# Redesigning a minibinder for a transcriptional antiterminator

The target was a transcriptional antiterminator from Chitinibacteraceae, possibly a single domain of it: MTDYSPISCELHDYLEIACMHRYPLLVERREAPDCLGVALDVFGRHGGEYLRLSTRDGVLDVRLDNLVAITPTEEQARFGRVEYRI

The starting minibinder was: SRFEEEIFERLLKMMEGVRERFAKGEISLEEAQREARGDQRELAKEVEKRSEESPEEVSEERAFAIKERLLFMKMAFNAKLKALAEELKAQ

Predicted complex (target, then binder):
Amino acid sequence: MTDYSPISCELHDYLEIACMHRYPLLVERREAPDCLGVALDVFGRHGGEYLRLSTRDGVLDVRLDNLVAITPTEEQARFGRVEYRI
Amino acid sequence: SRFEEEIFERLLKMMEGVRERFAKGEISLEEAQREARGDQRELAKEVEKRSEESPEEVSEERAFAIKERLLFMKMAFNAKLKALAEELKAQ
């Protein structure tokens, strides 16, 4: 378990856009498989900030500092692949 | 509409207050950006509530458009705060 490291405001904004438009996202994660889910919300909890996704297996909350990249899968999305960590 | 104009004017006023306190050194860049996000989200909730209570005044489609503009206004403001922070560091 690692301490949460905040992401930049700019990177946070992309998540807010995705949630507002309910984009389906391909989410690349640190030390976990890629997942596909609809962006529902970005929120804070004790210990960090999270992206809530609706996946075919249910709701999944991904801590923001575990994001490697997000890619909306809609052709008309306002942004493409955004890198969070290298 | 008058509701829309009032909502946007309120965000601008709230953000001007944040900018002033940041420029005076009363809050950090991170604190200022967090306040701006909170302000934008507060007004977005008000827009949603008005749409739920009076859909004939603010349709679901109109509410979405207003909330989207609030988000972009906050994003533009945060970019200006970042630019101001760089300018102050150069002094």

All structures and binding outcomes described here were computed, and none was measured.

## Mutant 1

Changing alanine 44 to arginine and methionine 75 to isoleucine put the binder ahead in the prediction. On helix 2, Arg44 reached what alanine could not, pairing with target Glu16 and packing against target Met20. On helix 3, Ile75 kept methionine's contacts with target Asp13 and Ile17. Either replacement may have helped, and this mutant became the current lead.

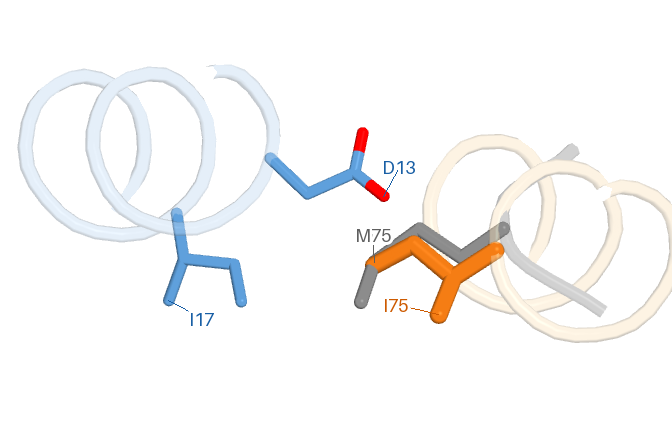
Methionine 75 to isoleucine beside target Asp13 and Ile17, with the old side chain gray, the new one orange and target residues blue. Only one of the repeated predictions is pictured each time, with dashes for its possible hydrogen bonds; a bond that most other predictions lack is treated as absent in the text.

## Mutant 2

With arginine 41 to phenylalanine and leucine 71 to glycine, the mutant came out far behind the current lead, with no reliable binding pose. Arg41 on helix 2 had paired with target Glu16 and Asp41, while Leu71 on helix 3 had covered target Glu16, Ile17 and Met20. Phenylalanine offers no charge, and glycine no side chain to pack.

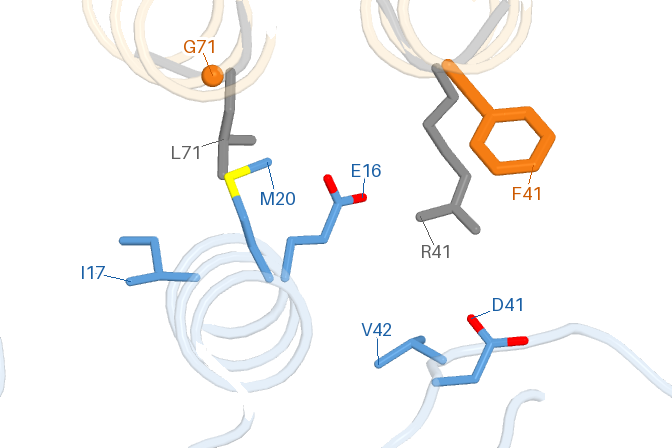
Leucine 71 to glycine and arginine 41 to phenylalanine, overlaid on the earlier pose near target Glu16, Ile17, Met20, Asp41 and Val42.

## Mutant 3

Arginine 44 to asparagine, glutamate 68 to aspartate and phenylalanine 72 to tryptophan came out behind in the prediction. Asn44 lost arginine's contacts. On helix 3, Glu68 had engaged target Met20, His21 and Arg78, which the shorter aspartate only grazed. Trp72 packed against target Ile17 and Arg78 as phenylalanine had.

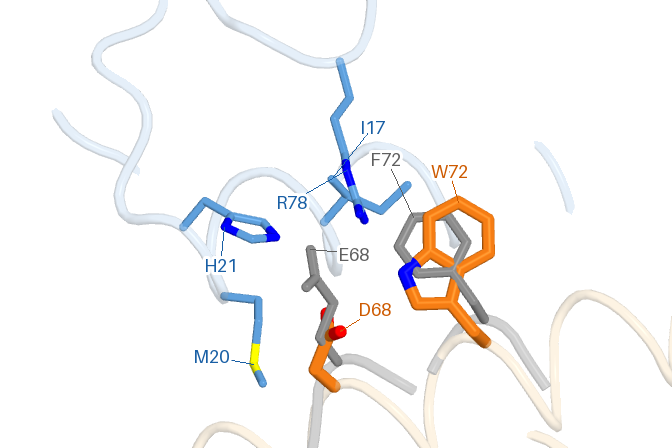
Glutamate 68 to aspartate and phenylalanine 72 to tryptophan, with target Ile17, Met20, His21 and Arg78.

## Mutant 4

Three helix 3 replacements, phenylalanine 64 to leucine, isoleucine 75 to methionine and asparagine 78 to valine, left the binder behind the current lead. Leu64 kept target Met20 but lost His21, and Met75 kept target Asp13 but lost Ile17. Val78 made no lasting contact. Reduced packing may explain the setback.

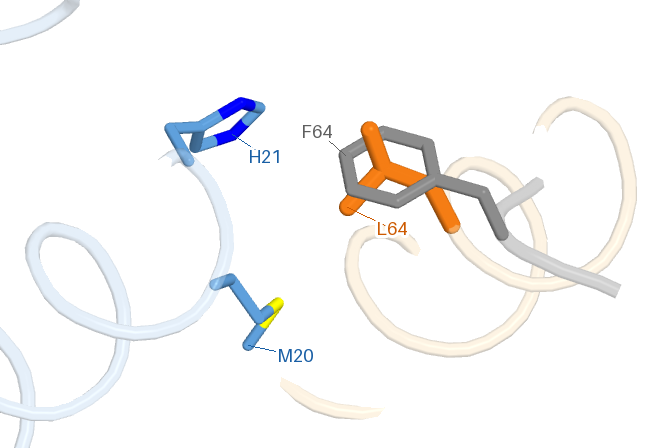
Phenylalanine 64 to leucine beside target Met20 and His21.

## Mutant 5

Glutamate 20 to lysine and asparagine 78 to leucine fell far behind, and the complex could not be modelled confidently. Binder Glu20, on helix 1, had made no stable contact, and binder Asn78 had only brushed target Cys9 and Asp13. These contacts did not explain so large a drop.

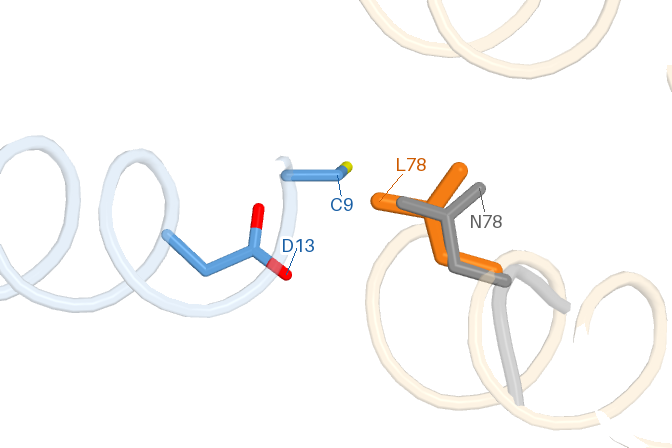
Asparagine 78 to leucine, overlaid on the earlier pose near target Cys9 and Asp13.

## Mutant 6

The combination of phenylalanine 64 to isoleucine, phenylalanine 72 to leucine and asparagine 78 to serine came out far behind, without a dependable pose. Both rings had lain against the target, Phe64 on Met20 and His21, and Phe72 on Ile17 and Arg78. Smaller side chains may have covered that surface poorly.

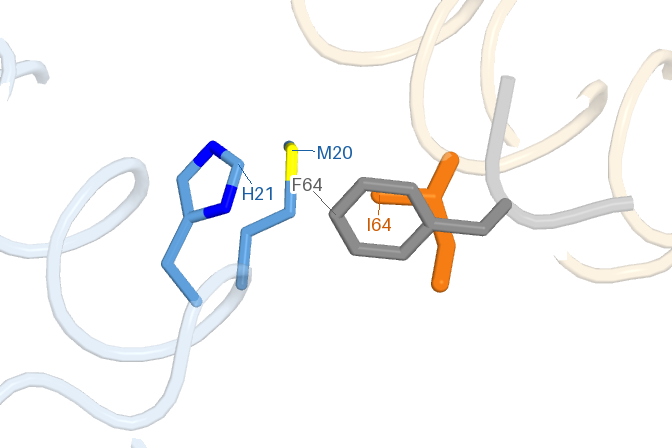
Phenylalanine 64 to isoleucine, with target Met20 and His21.

## Mutant 7

Arginine 10 to lysine, arginine 62 to glutamate and phenylalanine 72 to aspartate came out far ahead in the prediction. Binder positions 10 (helix 1) and 62 (helix 3) made no stable target contact before or after. Asp72 traded the ring's packing for a salt bridge with target Arg78, and binder Asn78 settled against target Cys9. The new charge pair was the likeliest cause, although it was not tested alone. All three replacements entered the current lead.

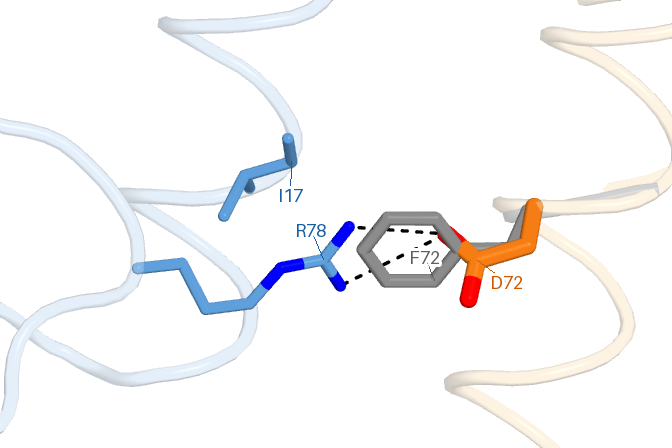
Phenylalanine 72 to aspartate beside target Ile17 and Arg78.

## Mutant 8

Glutamine 40 to serine and lysine 89 to alanine moved the binder ahead, and both were carried forward. Ser40 on helix 2 gave up glutamine's hydrogen bond to target Glu16, while position 89 on helix 3 stayed out of contact. Binder Arg41 also lost target Glu16 and Arg44 lost target Met20, though Ile75 gained packing on target Ile17. The contacts offered no clear reason for the improvement.

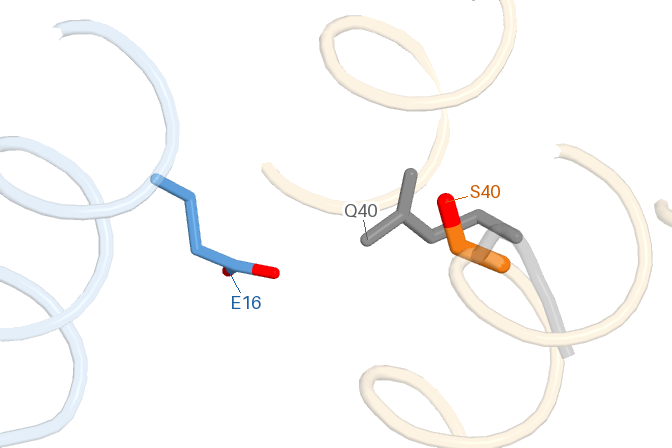
Glutamine 40 to serine beside target Glu16.

## Mutant 9

After glutamine 33 to methionine, arginine 37 to isoleucine and asparagine 78 to aspartate, the prediction placed the binder far behind. On helix 2, Met33 still touched target Cys9. Ile37 packed against target Cys9 and His12, but lacked arginine's hydrogen bond to His12 and salt bridge to target Glu49. Asp78 also brought a negative charge near target Asp13, probably causing repulsion.

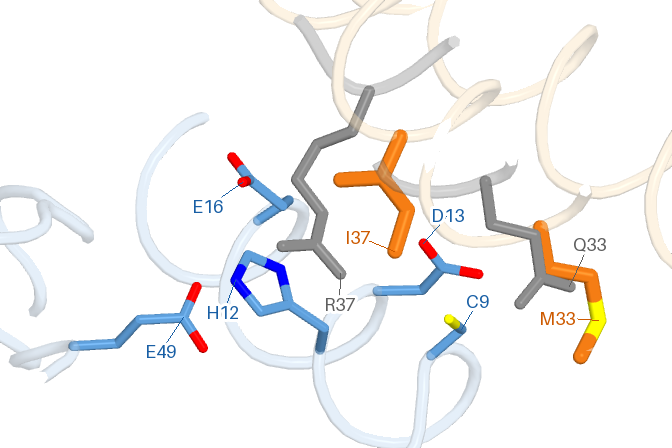
Arginine 37 to isoleucine and glutamine 33 to methionine, with target Cys9, His12, Asp13, Glu16 and Glu49.

## Mutant 10

Arginine 34 to phenylalanine, leucine 71 to lysine and isoleucine 75 to leucine came out far behind, with no trustworthy pose. Arg34 on helix 2 had paired with target Glu49, which phenylalanine cannot do. Lysine placed a charge where Leu71 had met the nonpolar target Ile17 and Met20, plausibly a poor match, and Leu75 reshaped the neighbouring side chain.

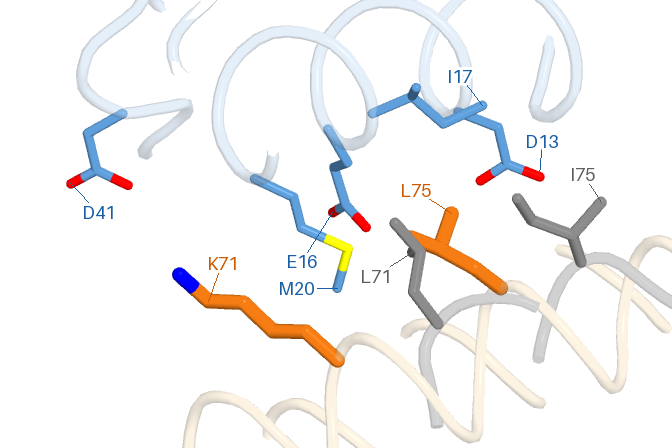
Isoleucine 75 to leucine and leucine 71 to lysine, with target Asp13, Glu16, Ile17, Met20 and Asp41.

## Mutant 11

The mutant carrying arginine 37 to leucine, phenylalanine 64 to tryptophan and leucine 71 to tyrosine finished far behind, its placement uncertain. Leucine could not reproduce the polar bonds of Arg37 to target His12 and Glu49, and the larger rings may have crowded target Met20.

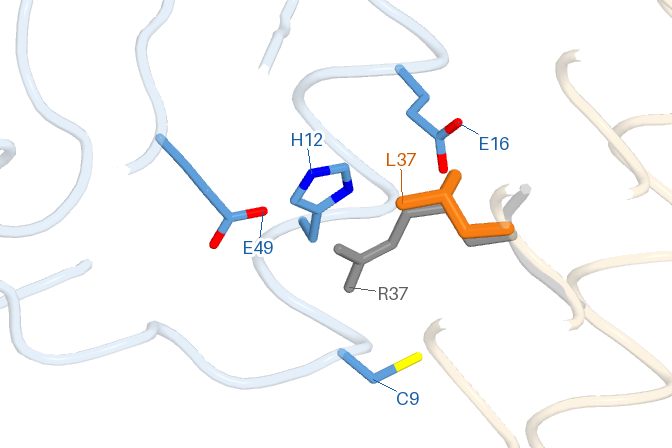
Arginine 37 to leucine, overlaid on the earlier pose near target Cys9, His12, Glu16 and Glu49.

## Mutant 12

Aspartate 72 to asparagine with lysine 74 to valine came out far behind in the prediction. Asn72 reduced the salt bridge with target Arg78 to a hydrogen bond. Lys74 on helix 3 had paired with target Asp13 and Glu16, whereas valine reached neither. Binder Arg34 and Arg37 also lost target Glu49, so weakened charge pairing was a likely cause.

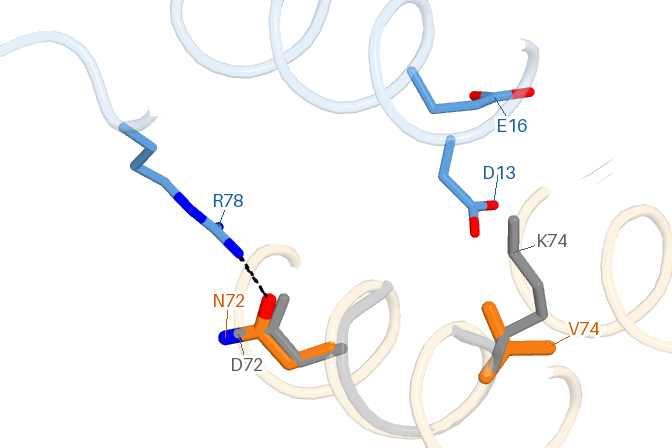
Lysine 74 to valine and aspartate 72 to asparagine, with target Asp13, Glu16 and Arg78.

## Mutant 13

Together, glutamine 33 to histidine, arginine 41 to tyrosine and glutamate 68 to glutamine put the binder far behind. His33 retained target Cys9. Tyr41 lost arginine's salt bridge to target Asp41 and hydrogen bond to the target Val42 backbone. Neutral Gln68 still bonded to target His21 but lost Met20 and Arg78, again suggesting that the charges mattered.

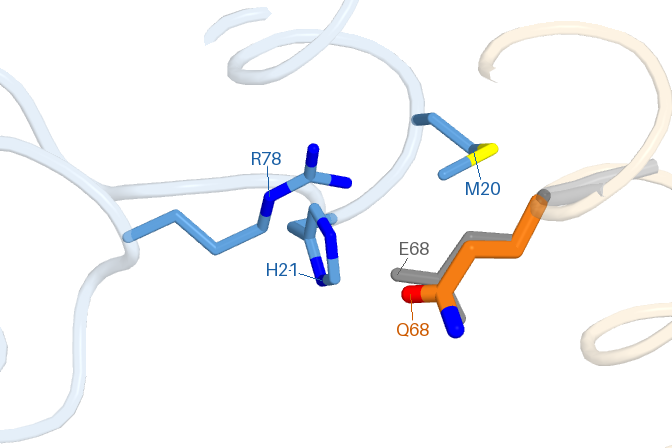
Glutamate 68 to glutamine, with target Met20, His21 and Arg78.

## Mutant 14

Leucine 12 to phenylalanine, serine 54 to glutamate and isoleucine 75 to methionine trailed the current lead. Binder positions 12 (helix 1) and 54 (a loop) stayed out of contact, and Met75 kept target Asp13 and Ile17. Contacts did not explain the result, although stiffer, branched isoleucine may have fitted better, consistent with mutants 1 and 4.

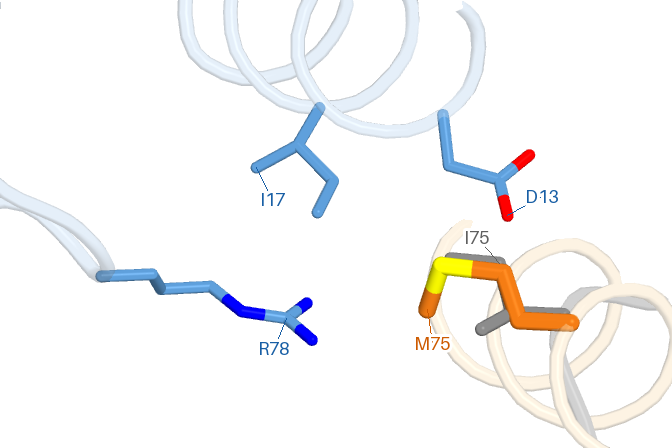
Isoleucine 75 to methionine, with target Asp13, Ile17 and Arg78.

## Mutant 15

Glutamate 30 to glutamine, aspartate 72 to glutamate and lysine 74 to arginine came out far behind. Gln30 on helix 2 lost a faint contact with target Pro6, while Arg74 preserved both of lysine's salt bridges. Glu72 kept its charge but no longer paired with target Arg78, suggesting that length mattered too.

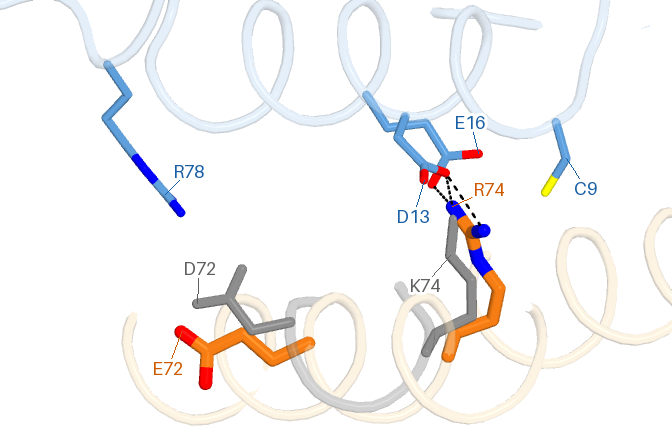
Lysine 74 to arginine and aspartate 72 to glutamate, with target Cys9, Asp13, Glu16 and Arg78.

## Mutant 16

The prediction put arginine 44 to tryptophan with glutamate 68 to tyrosine far behind. Trp44 packed against target Met20 instead of pairing with Glu16. Tyr68 hydrogen-bonded to target His21 and Arg78 but could form no salt bridge. The bulky rings may also have displaced their neighbours, since binder Phe64 lost target His21 and Leu71 lost target Met20.

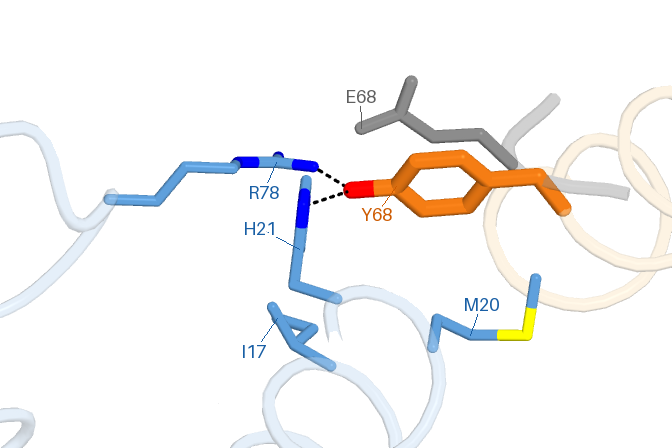
Glutamate 68 to tyrosine, with target Ile17, Met20, His21 and Arg78.

## Mutant 17

Arginine 44 to lysine and glutamate 68 to aspartate came out behind. Both conserved charge, yet Lys44 missed target Glu16, and Asp68 kept only the hydrogen bond to target His21. As in mutant 3, reach appeared to matter.

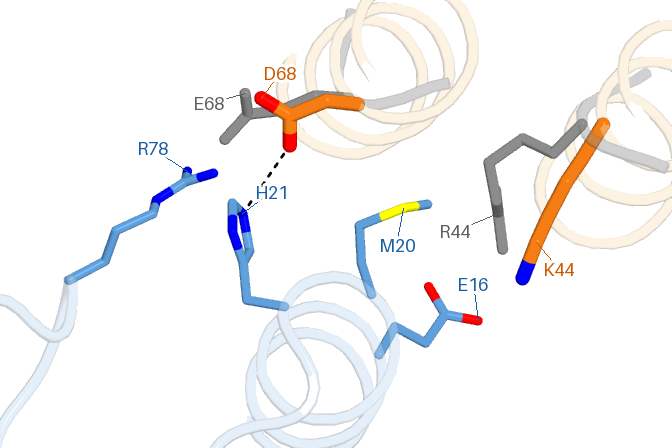
Glutamate 68 to aspartate and arginine 44 to lysine, with target Glu16, Met20, His21 and Arg78.

## Mutant 18

Lysine 24 to arginine and glutamate 61 to alanine came out about level with the current lead, which was retained. Neither binder position, on helices 1 and 3 respectively, made a stable target contact before or after.

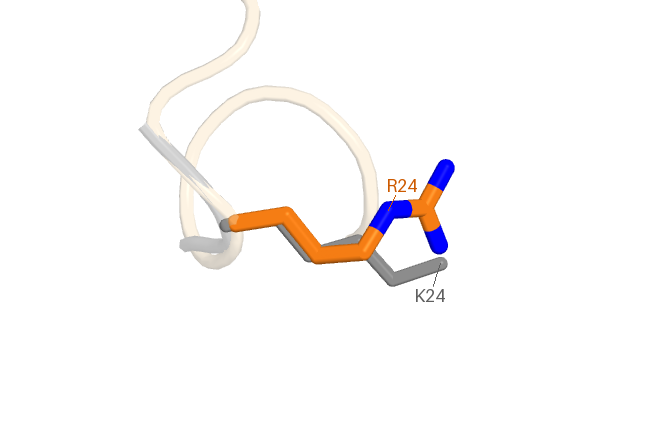
Lysine 24 to arginine, with no target residue close enough to be drawn.

## What the predictions favored

Mutant 8 was the best design, far ahead of the start and with a confidently predicted interface. It carried Lys10, Ser40, Arg44, Glu62, Asp72, Ile75 and Ala89.

Its sequence was: SRFEEEIFEKLLKMMEGVRERFAKGEISLEEAQREARGDSRELRKEVEKRSEESPEEVSEEEAFAIKERLLDMKIAFNAKLKALAEELAAQ

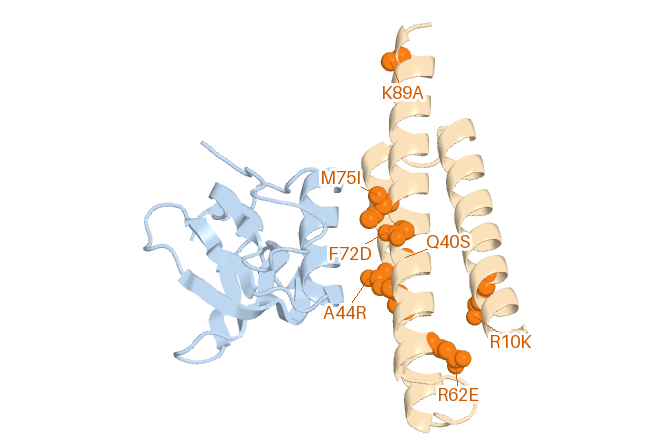
The final complex, with the target pale blue, the binder pale orange and side chains differing from the start as orange spheres.

Because replacements were always combined, individual preferences remained inferences. The predictions favored a nonpolar core of binder Phe64, Leu71 and Ile75 over target Ile17, Met20 and His21, flanked by complementary charges. On the positive side, binder Arg34 and Arg37 met target Glu49, Arg41 met target Asp41, Arg44 met target Glu16, and Lys74 met target Asp13 and Glu16. On the negative side, binder Glu68 and Asp72 held target Arg78, each apparently at its own preferred length. Neutral, polar Gln33 and Asn78 of the binder lay against target Cys9.

The predictions disfavored neutralizing these charges, changing the reach of binder positions 44, 68 and 72, resizing or charging the core, and placing an acid near target Asp13.